# Reading a Helical Binder Against a DNA-Binding Domain, One Step at a Time

Our target is the methylated-DNA-[protein]-cysteine S-methyltransferase DNA binding domain-containing protein from Actinomycetes.

Target sequence: MPEYAERVLGVAELIPSGRVMTYGDVAEWLAGEEPPSGEDPPGTGGRRTVGGPRQVGRVMALYGGAVPWWRVVRADGQFLPGSELRAMAHYREEGTPLREAARSAEGHVPRLDMRRARWDGSDPGAGG

Starting binder: PEYTEEEVENAMADIYDAFVQIFGPEDRKEKVEKLDEIFDTLENEEYDIDEFYEKLKRILEALQ

Predicted complex (target, then binder):
């Protein structure tokens, strides 16, 4: 497994039960773990191209089954149709804040209450 | 442009997730690599970030 993938999965394992991070939040976390890009080798021009939300999502799709994958989520807190039942069980067990969608049908699937669920580790709002 | 690079990146992340949910675990590597090719092609050919985002959005909707 690529070293970058291990780092992404490691961040996912740090997310507390009942909290989530977006793909962008994970990417920003990893950029913060690369202090040499701004601290040690200032003449190298930085290494902030390690990955962004796309690369985080790619790793989660490839390898996420072994970690708390439901804690790495979309920026809008919506569930993808194929994952909603599996993820929902985890959120209910962990007490992850949800927004109660309407109980009437019409595809009113519950959403994450990102304001309450998003983990504020280092930069929860900046991950946008 | 109405959309940001971050929104485009998020859409691609969503597509990876949706795609593997449909096809299950055993084919994930091959399917992810196919998406890599599609995304790289679109990024290299589309100079309009809004058109790129709209194409990604349609792909995601087709997977749902």
């Amino acid at each position: 497994m690529p070293e970058y993938a291990e780092r992404v999965l490691g961040v996912a394992e740090l997310i507390p039960s009942g909290r989530v991070m977006t793909y962008g939040d994970v990417a920003e976390w990893l950029a913060g773990e690369e202090p040499p890009s701004g601290e040690d080798p200032p003449g190298t021009g930085g290494r902030r191209t390690v990955g962004g939300p796309r690369q985080v999502g790619r790793v989660m799709a490839l390898y996420g089954g072994a970690v708390p994958w439901w804690r790495v989520v979309r920026a809008d807190g919506q569930f993808l149709p194929g994952s909603e039942l599996r993820a929902m069980a985890h959120y209910r067990e962990e007490g992850t804040p949800l927004r109660e969608a309407a109980r009437s049908a019409e595809g009113h699937v519950p959403r994450l209450d990102m304001r309450r669920a998003r983990w504020d580790g280092s930069d929860p709002g900046a991950g946008g | 442009p109405e959309y940001t690079e971050e929104e485009v990146e998020n859409a691609m992340a969503d597509i990876y997730d949706a795609f593997v949910q449909i096809f299950g675990p055993e084919d994930r590597k091959e399917k992810v690599e196919k998406l890599d090719e599609i995304f790289d092609t679109l990024e290299n050919e589309e100079y309009d970030i809004d058109e790129f985002y709209e194409k990604l959005k349609r792909i995601l909707e087709a997977l749902q």

Everything I describe here, structures and effects alike, is computed by a structural model: likely, perhaps, but not verified by any measurement.

## 1. N10E

We begin with one mutation, N10E, on the binder's first helix. Taken alone, the N10E variant may well bind the target more tightly than the starting design; that is the prediction. In the starting design, N10 rests against the target's P53. The new E10 sits instead against R74 and A75, and its side chain hydrogen-bonds to the backbone of A75. Nearby, the binder's D14 and L60 pick up L80, while D17 lets go of it. My inference is charge: an acid should be more at home than a neutral amide beside the target's arginine R74. N10E is carried forward, and this design becomes the reference.

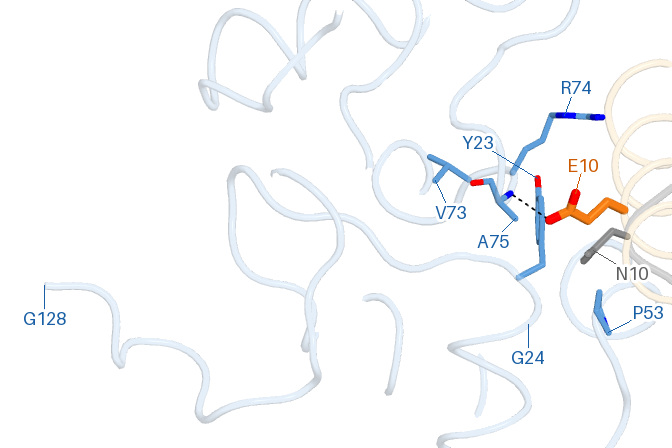
N10E in close-up, with the old side chain gray, the new one orange and the target's residues, including Y23, P53, R74 and A75, blue. Only one of the repeated predictions is pictured each time, with dashes for its possible hydrogen bonds; some don't hold up in repeat predictions, and the text doesn't count them.

## 2. E10R

We stay at the same position and reverse the charge: E10R. Relative to the reference, E10R is predicted to weaken the association with the target, and by a large margin. E10 had R74, A75 and a hydrogen bond to the A75 backbone. R10 gives up all of these and falls back on P53, where the original asparagine sat. D14 and L60 also lose L80, though A18 gains it and Q21 gains S83. This mutation came alone, so the loss belongs to it. The likely reason is repulsion, a positive side chain placed near the target's own R74. The reference keeps E10.

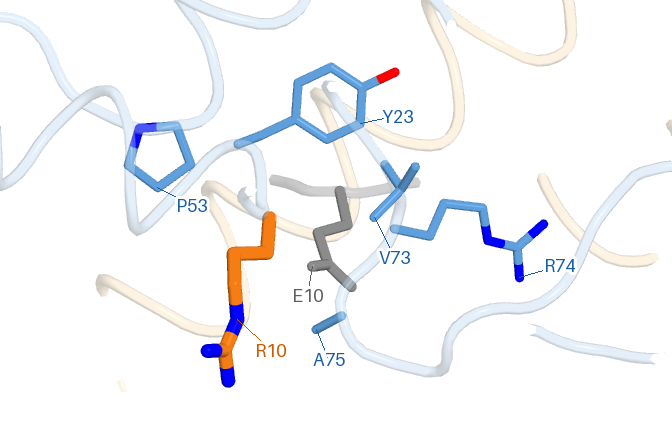
E10R in close-up, with the target's Y23, P53, V73, R74 and A75.

## 3. E9L + M12V

Next come two mutations on the same helix, E9L + M12V. The pair is expected to reduce affinity for the target, again by a large margin. In the reference, E9 packs against P53 and R54 and hydrogen-bonds to the R54 backbone, while M12 lies against R54. In the variant, the model can't place L9 or V12 against the target with any confidence. Leucine can't make the hydrogen bond that glutamate made, and valine is shorter than methionine, so both could plausibly lose their hold near R54. The two changed together, so we can't divide the blame. The reference is unchanged.

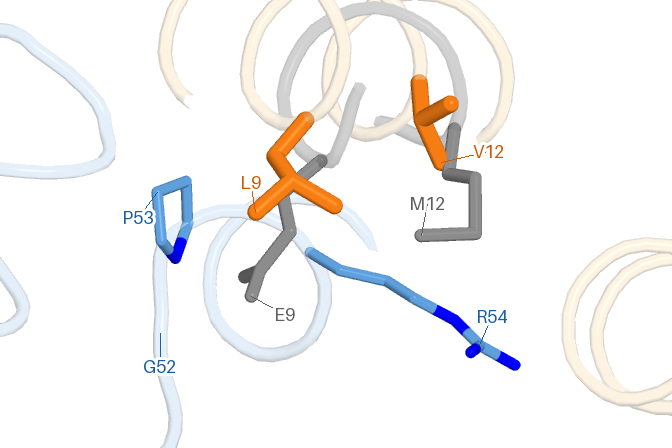
E9L and M12V in close-up, with the target's G52, P53 and R54.

## 4. R28L + F39D

Now we move to the binder's second helix, with R28L + F39D. The model's annotation for this binder is that the two mutations together make it bind the target much worse. R28 is a peripheral residue, just grazing A61 and L62; L28 keeps only a light touch on L62. F39 packs on R54, and D39 does more on paper: it packs there too, forms a salt bridge with R54 and hydrogen-bonds to Q55. But the binder shifts on the target. Y16 loses its hydrogen bond to R54, E9 trades its backbone hydrogen bond for a salt bridge, and V32 leaves R58. One possible reading is that R54 already has acidic partners in D36, D40 and E43, so another acid adds little. The reference stands.

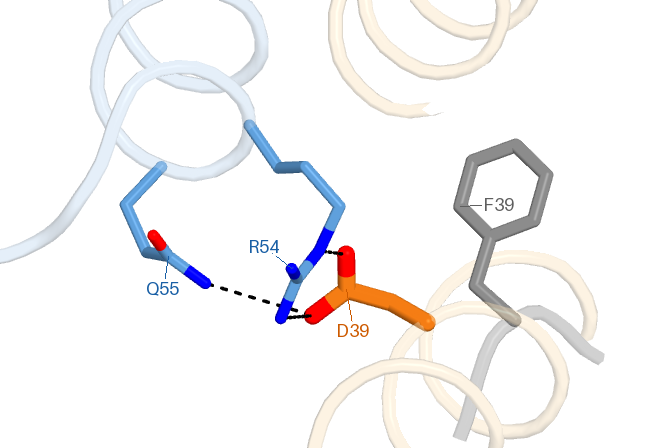
F39D in close-up, with the target's R54 and Q55.

## 5. Y16E + V20R

Back on helix 1, we have Y16E + V20R. The binder is changed at two neighboring turns, and what should follow for binding, according to the model, is severe impairment. Y16 normally hydrogen-bonds to R54 and packs against G57 and R58; V20 packs on A61. In the variant, neither E16 nor R20 settles into a dependable position on the target. Here I'd infer a polarity problem: two charged side chains replace an aromatic and an aliphatic one where the target offers small, largely nonpolar residues such as G57 and A61. Which mutation hurts more, we can't tell. Neither is kept.

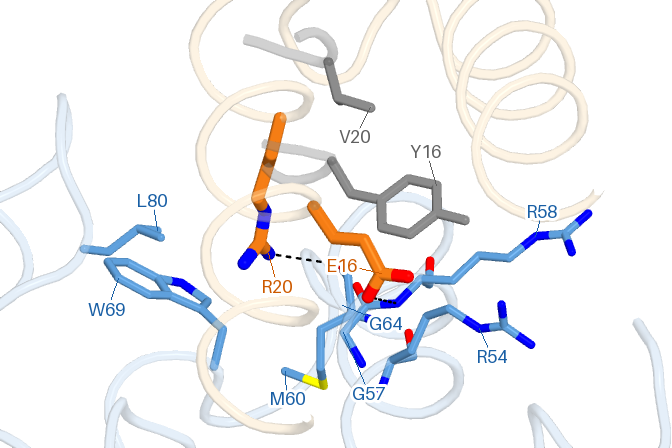
Y16E and V20R in close-up, with target residues including R54, G57, R58, G64 and W69.

## 6. A13H + D17Y

The next pair is A13H + D17Y, also on helix 1. Taken together, they may well leave the binder holding the target far less tightly than the reference does. Yet look at the contacts. A13 packs on Y23; H13 keeps that, adds a hydrogen bond to Y23 and reaches G57. D17 has a salt bridge with R86; Y17 exchanges it for packing on A61 and L80 and a hydrogen bond to S83. The cost appears next door, where E9 loses both P53 and R54. A plausible reason is size: two bulky rings replace two small residues, and the helix may not fit as before. The reference remains as it was.

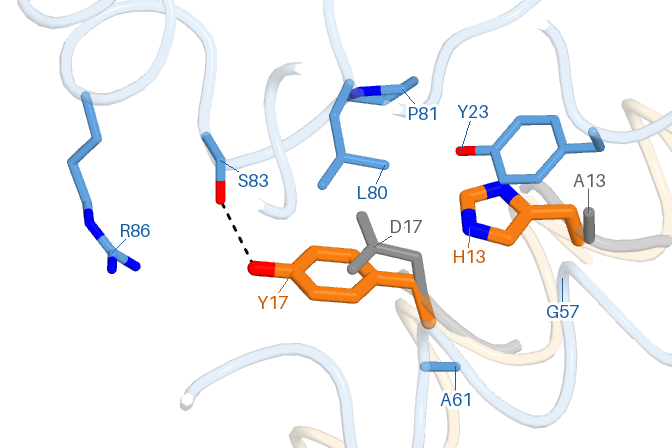
A13H and D17Y in close-up, with the target's Y23, G57, A61, L80, P81, S83 and R86.

## 7. E6K + Y53W

This step touches both ends of the fold: E6K on helix 1 and Y53W on helix 3. Relative to the reference, the pair is predicted to weaken the association with the target substantially. E6 merely brushes T22, G24 and P53, whereas K6 forms a salt bridge with the target's E28. Y53 skims R74, and W53 finds packing on L80. So both new side chains gain something. Meanwhile E10 slides off R74 and A75 and onto P53, losing the contacts that came with N10E. That may be part of the cost, but the contacts alone don't account for so large a drop. Neither mutation is carried forward.

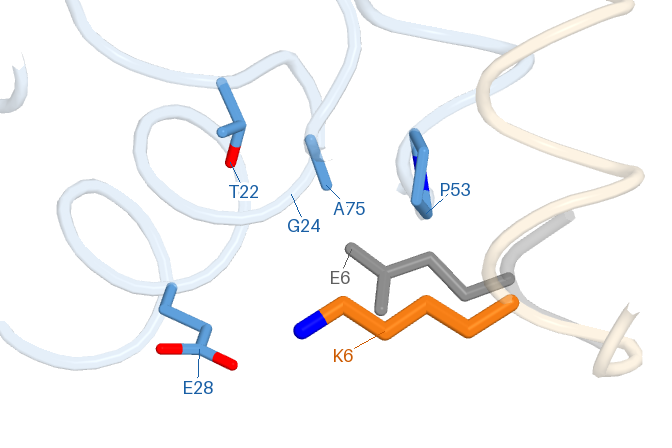
E6K in close-up, with the target's T22, G24, E28, P53 and A75.

## 8. D36M + E43A

On helix 2, two acids are replaced: D36M + E43A. The substitutions are expected to reduce affinity for the target, and strongly. D36 has salt bridges with R54 and R58, packs on R58, and its backbone hydrogen-bonds to R54. E43 has its own salt bridge with R54. After the change, the model finds no reliable placement for M36 or A43. The inference is simple: two negative charges facing two arginines are gone, and neither methionine nor alanine can replace a salt bridge. We return to the reference, with D36 and E43 intact.

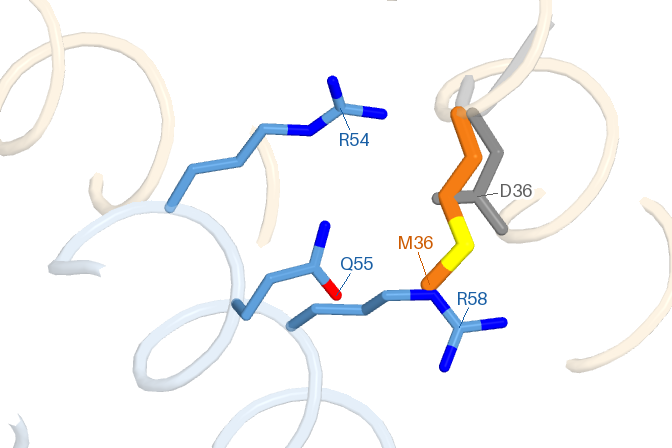
D36M in close-up, the variant laid onto the earlier design's pose, with the target's R54, Q55 and R58.

## 9. E6H + E43M

E43 comes up again, this time in E6H + E43M. The annotation for this binder is that the pair probably makes it bind the target worse, plainly so, though the predicted loss is smaller than in the last step. H6 improves on E6 locally, packing on G24 and P53. M43 only grazes R54, where E43 had a salt bridge. E10 again leaves R74 and A75 for P53, and D17 gains a hydrogen bond to Y23. Losing the negative charge opposite R54 is a reasonable explanation, but the mutation at position 6 came along with it. The reference still has E6 and E43.

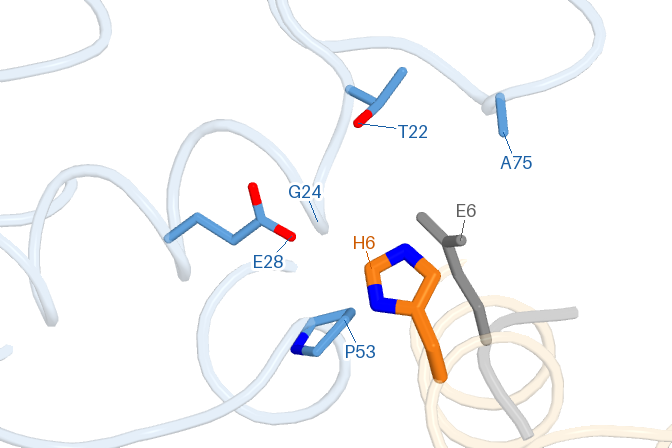
E6H in close-up, with the target's T22, G24, E28, P53 and A75.

## 10. R28K

Here is a single mutation on helix 2, R28K. The binder is changed by one basic residue for another, and what follows for binding, as modelled, is no clear net effect. R28 lightly touches A61 and L62; K28 packs on L62, and D17 picks up L80. Charge is preserved at an edge position, which fits a small effect. With no predicted advantage, K28 isn't adopted.

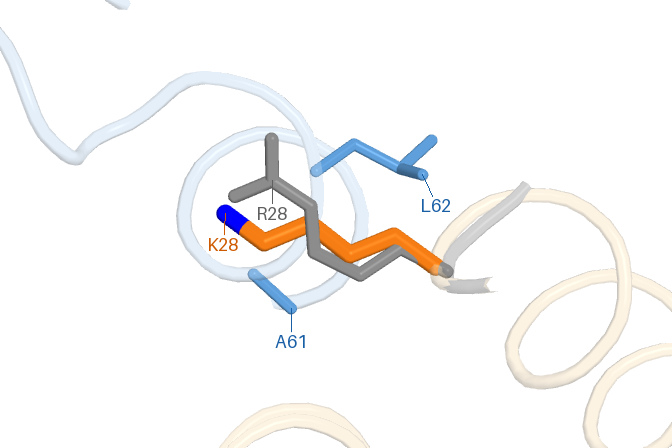
R28K in close-up, with the target's A61 and L62.

## 11. E9D + E10I

We return to the start of the interface on helix 1, with E9D + E10I. Taken together, these mutations may well make the binder hold the target less tightly than the reference. D9 still packs on P53 and R54 but loses the hydrogen bond to the R54 backbone. I10 drops R74 and A75 and lands on P53. The binder shifts too: Y16 loses its hydrogen bond to R54, and D36 its salt bridge there. Aspartate is one carbon shorter than glutamate, and isoleucine has no charge to offer R74, so either could contribute. E9 and E10 stay in the reference.

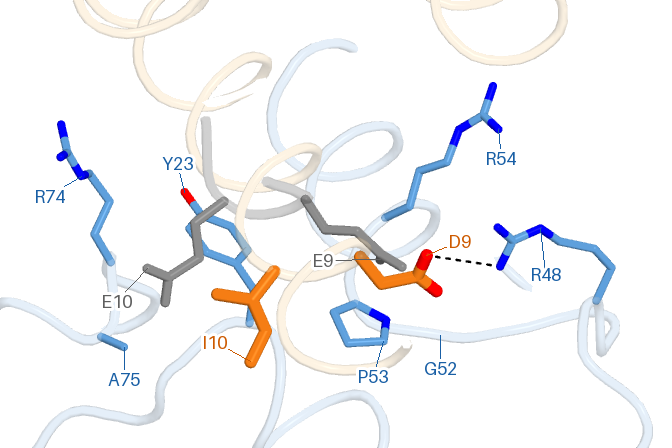
E9D and E10I in close-up, with target residues including Y23, P53, R54, R74 and A75.

## 12. Y16F + F39M

Now two aromatic positions change at once, Y16F + F39M. Relative to the reference, this pair is predicted to weaken the association with the target. F16 keeps its packing on G57 and R58 but, without the hydroxyl, can't hydrogen-bond to R54. M39 retains only a light touch on R54, where F39 packed firmly. The binder shifts, E9 leaves R54, and E10 loses R74 and the A75 backbone. Weaker coverage of R54 from both positions is a fair inference, with the credit undivided. The reference keeps Y16 and F39.

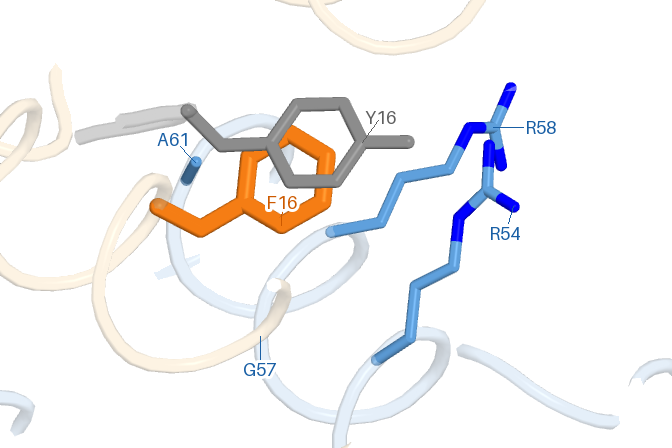
Y16F in close-up, with the target's R54, G57, R58 and A61.

## 13. Q21F + R28T

Next, Q21F on helix 1 joins R28T on helix 2. The substitutions are expected to reduce affinity for the target. That may surprise you, because the contacts grow: Q21 packs on R86, while F21 covers G82, S83 and R86, and T28 packs on L62. Phenylalanine can't hydrogen-bond through its side chain, which may matter beside polar S83 and R86. Still, the contacts don't really explain the loss. Both mutations are dropped.

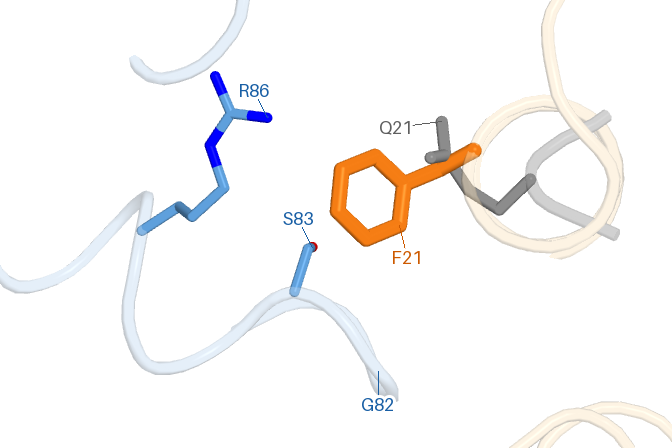
Q21F in close-up, with the target's G82, S83 and R86.

## 14. R28I + D40P

Staying on helix 2, we take R28I + D40P. The annotation for this binder is that it should bind the target much worse. I28 packs on A61, a modest local gain. D40 has a salt bridge with R54; P40 has only a hydrogen bond from its backbone to R54. The binder shifts, and E10 loses R74 and the A75 backbone. Proline is known to disrupt helices, and it also removes a negative charge, so D40P is the natural suspect, though not an isolated one. The reference is untouched.

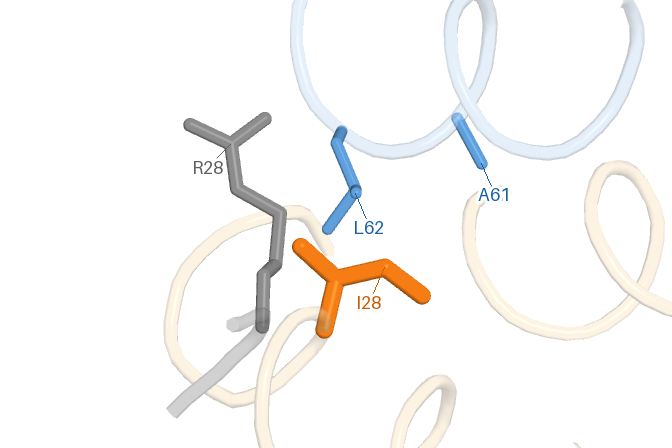
R28I in close-up, with the target's A61 and L62.

## 15. E6I + M12W

Two helix 1 positions are next, E6I + M12W. The binder is changed at both, and what follows for binding, by prediction, is impairment. I6 has no lasting contact with the target. W12 packs on R54 just as M12 did, but D40 loses its salt bridge with R54 and E10 loses R74 and A75. E9 gains a salt bridge with R54, evidently not enough. Tryptophan's bulk may crowd the other groups around R54. M12 stays.

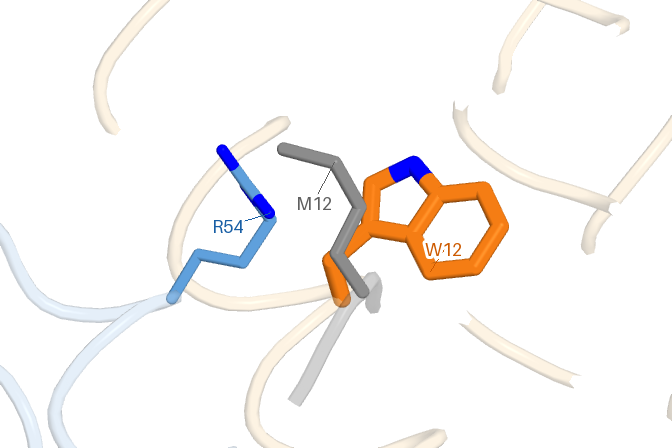
M12W in close-up, with the target's R54.

## 16. Y16F + K29T

Y16F returns with a different partner: Y16F + K29T. Taken together, they may well leave the binder holding the target about as tightly as the reference. F16 loses the hydrogen bond to R54 but packs on R54, G57, R58 and A61, and T29 packs on L62, which K29 only grazed. E10 moves from R74 and A75 to P53. An aromatic ring at 16 may preserve much of what matters, with or without its hydroxyl. There is no predicted gain, so the reference keeps Y16 and K29.

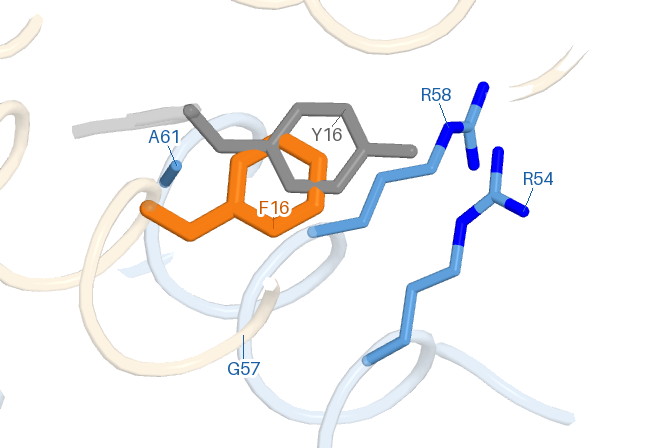
Y16F in close-up, with the target's R54, G57, R58 and A61.

## 17. E9S + V20F

Two positions we've already visited now change together, E9S + V20F. Relative to the reference, the pair is predicted to strengthen the association with the target. S9 still packs on P53 and hydrogen-bonds to the R54 backbone, now through both its side chain and its own backbone. V20 reached only A61; F20 covers A61, G64, G65 and W69. The binder shifts, and E10 trades R74 and A75 for P53. The larger aromatic surface at 20 is the likeliest contributor, though E9S isn't separated from it. Both mutations are carried forward, and we have a new reference.

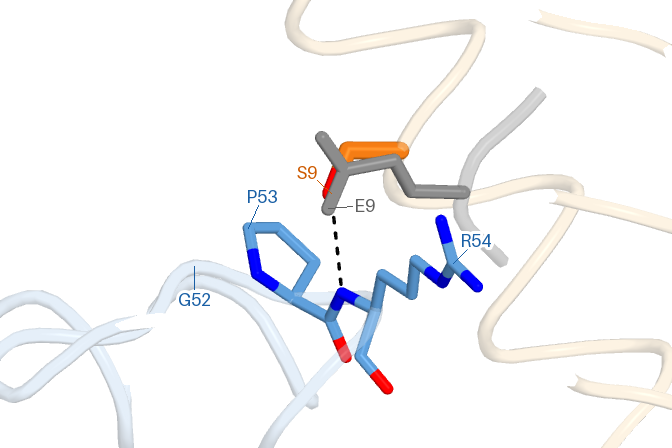
E9S in close-up, with the target's G52, P53 and R54.

## 18. D14E + Q21H

On top of that reference come D14E + Q21H. The substitutions are expected to enhance affinity for the target. E14 keeps the salt bridge with R74 and adds packing on Y23. Q21 packed on S83 and hydrogen-bonded to R86; H21 still hydrogen-bonds to R86 and now packs on W69, L80, G82 and S83. E10 moves from P53 to Y23 and the G24 backbone, and Y16 regains its hydrogen bond to R54. Histidine is both aromatic and polar, which may suit this mixed patch. Both mutations are kept.

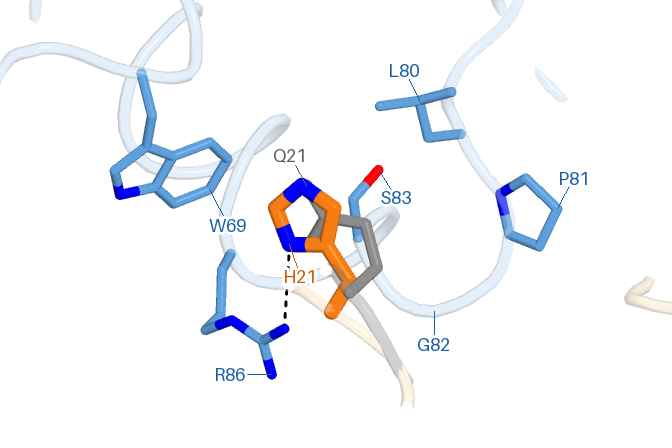
Q21H in close-up, with the target's W69, L80, P81, G82, S83 and R86.

That was the last step, and this design is the overall best, predicted to bind far better than the starting one. It carries E9S, N10E, D14E, V20F and Q21H.

Final binder: PEYTEEEVSEAMAEIYDAFFHIFGPEDRKEKVEKLDEIFDTLENEEYDIDEFYEKLKRILEALQ

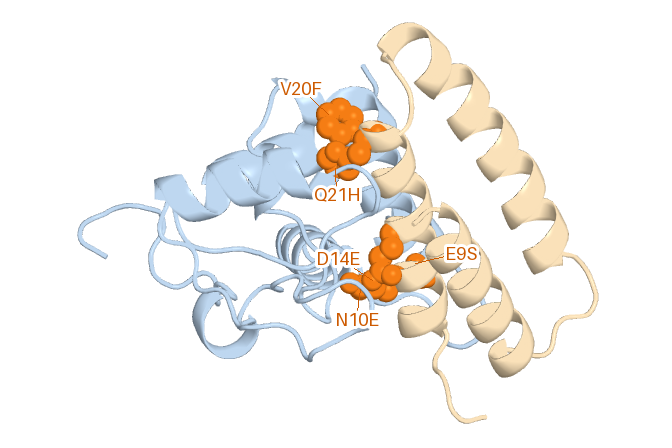
The whole final complex, target pale blue and binder pale orange, with the side chains that differ from the start as orange spheres.

## What this target wants from a binder

The target shows the binder a row of arginines, R54, R58, R74 and R86, with small and nonpolar residues between them. The predictions favor answering the arginines with acids. On helix 2, D36, D40 and E43 pair with R54 and R58, and every variant that replaced one of them fared worse, always with a partner mutation. On helix 1, E14 pairs with R74. Position 10 has the cleanest evidence: acid helps, and arginine hurts badly.

Between the charges, the predictions favor fitted rings. Position 16 wants an aromatic; phenylalanine broke even in one pair and lost in another, so tyrosine is the safer choice. Position 20 favors phenylalanine over A61, G64, G65 and W69, and arginine there looks poor. Position 21 seems to want a ring that can also hydrogen-bond: histidine came with a gain, phenylalanine with a loss. F39 and M12 are best left alone against R54. Position 9 appears to favor a small polar residue that can reach the R54 backbone.

What to avoid, then: positive charge at 10, probably charge at 16 and 20, proline at 40, and bulk at 13 and 17. Position 28, at the edge, tolerates lysine and offers little. And count contacts with caution, since several variants gained them and were still predicted to bind worse.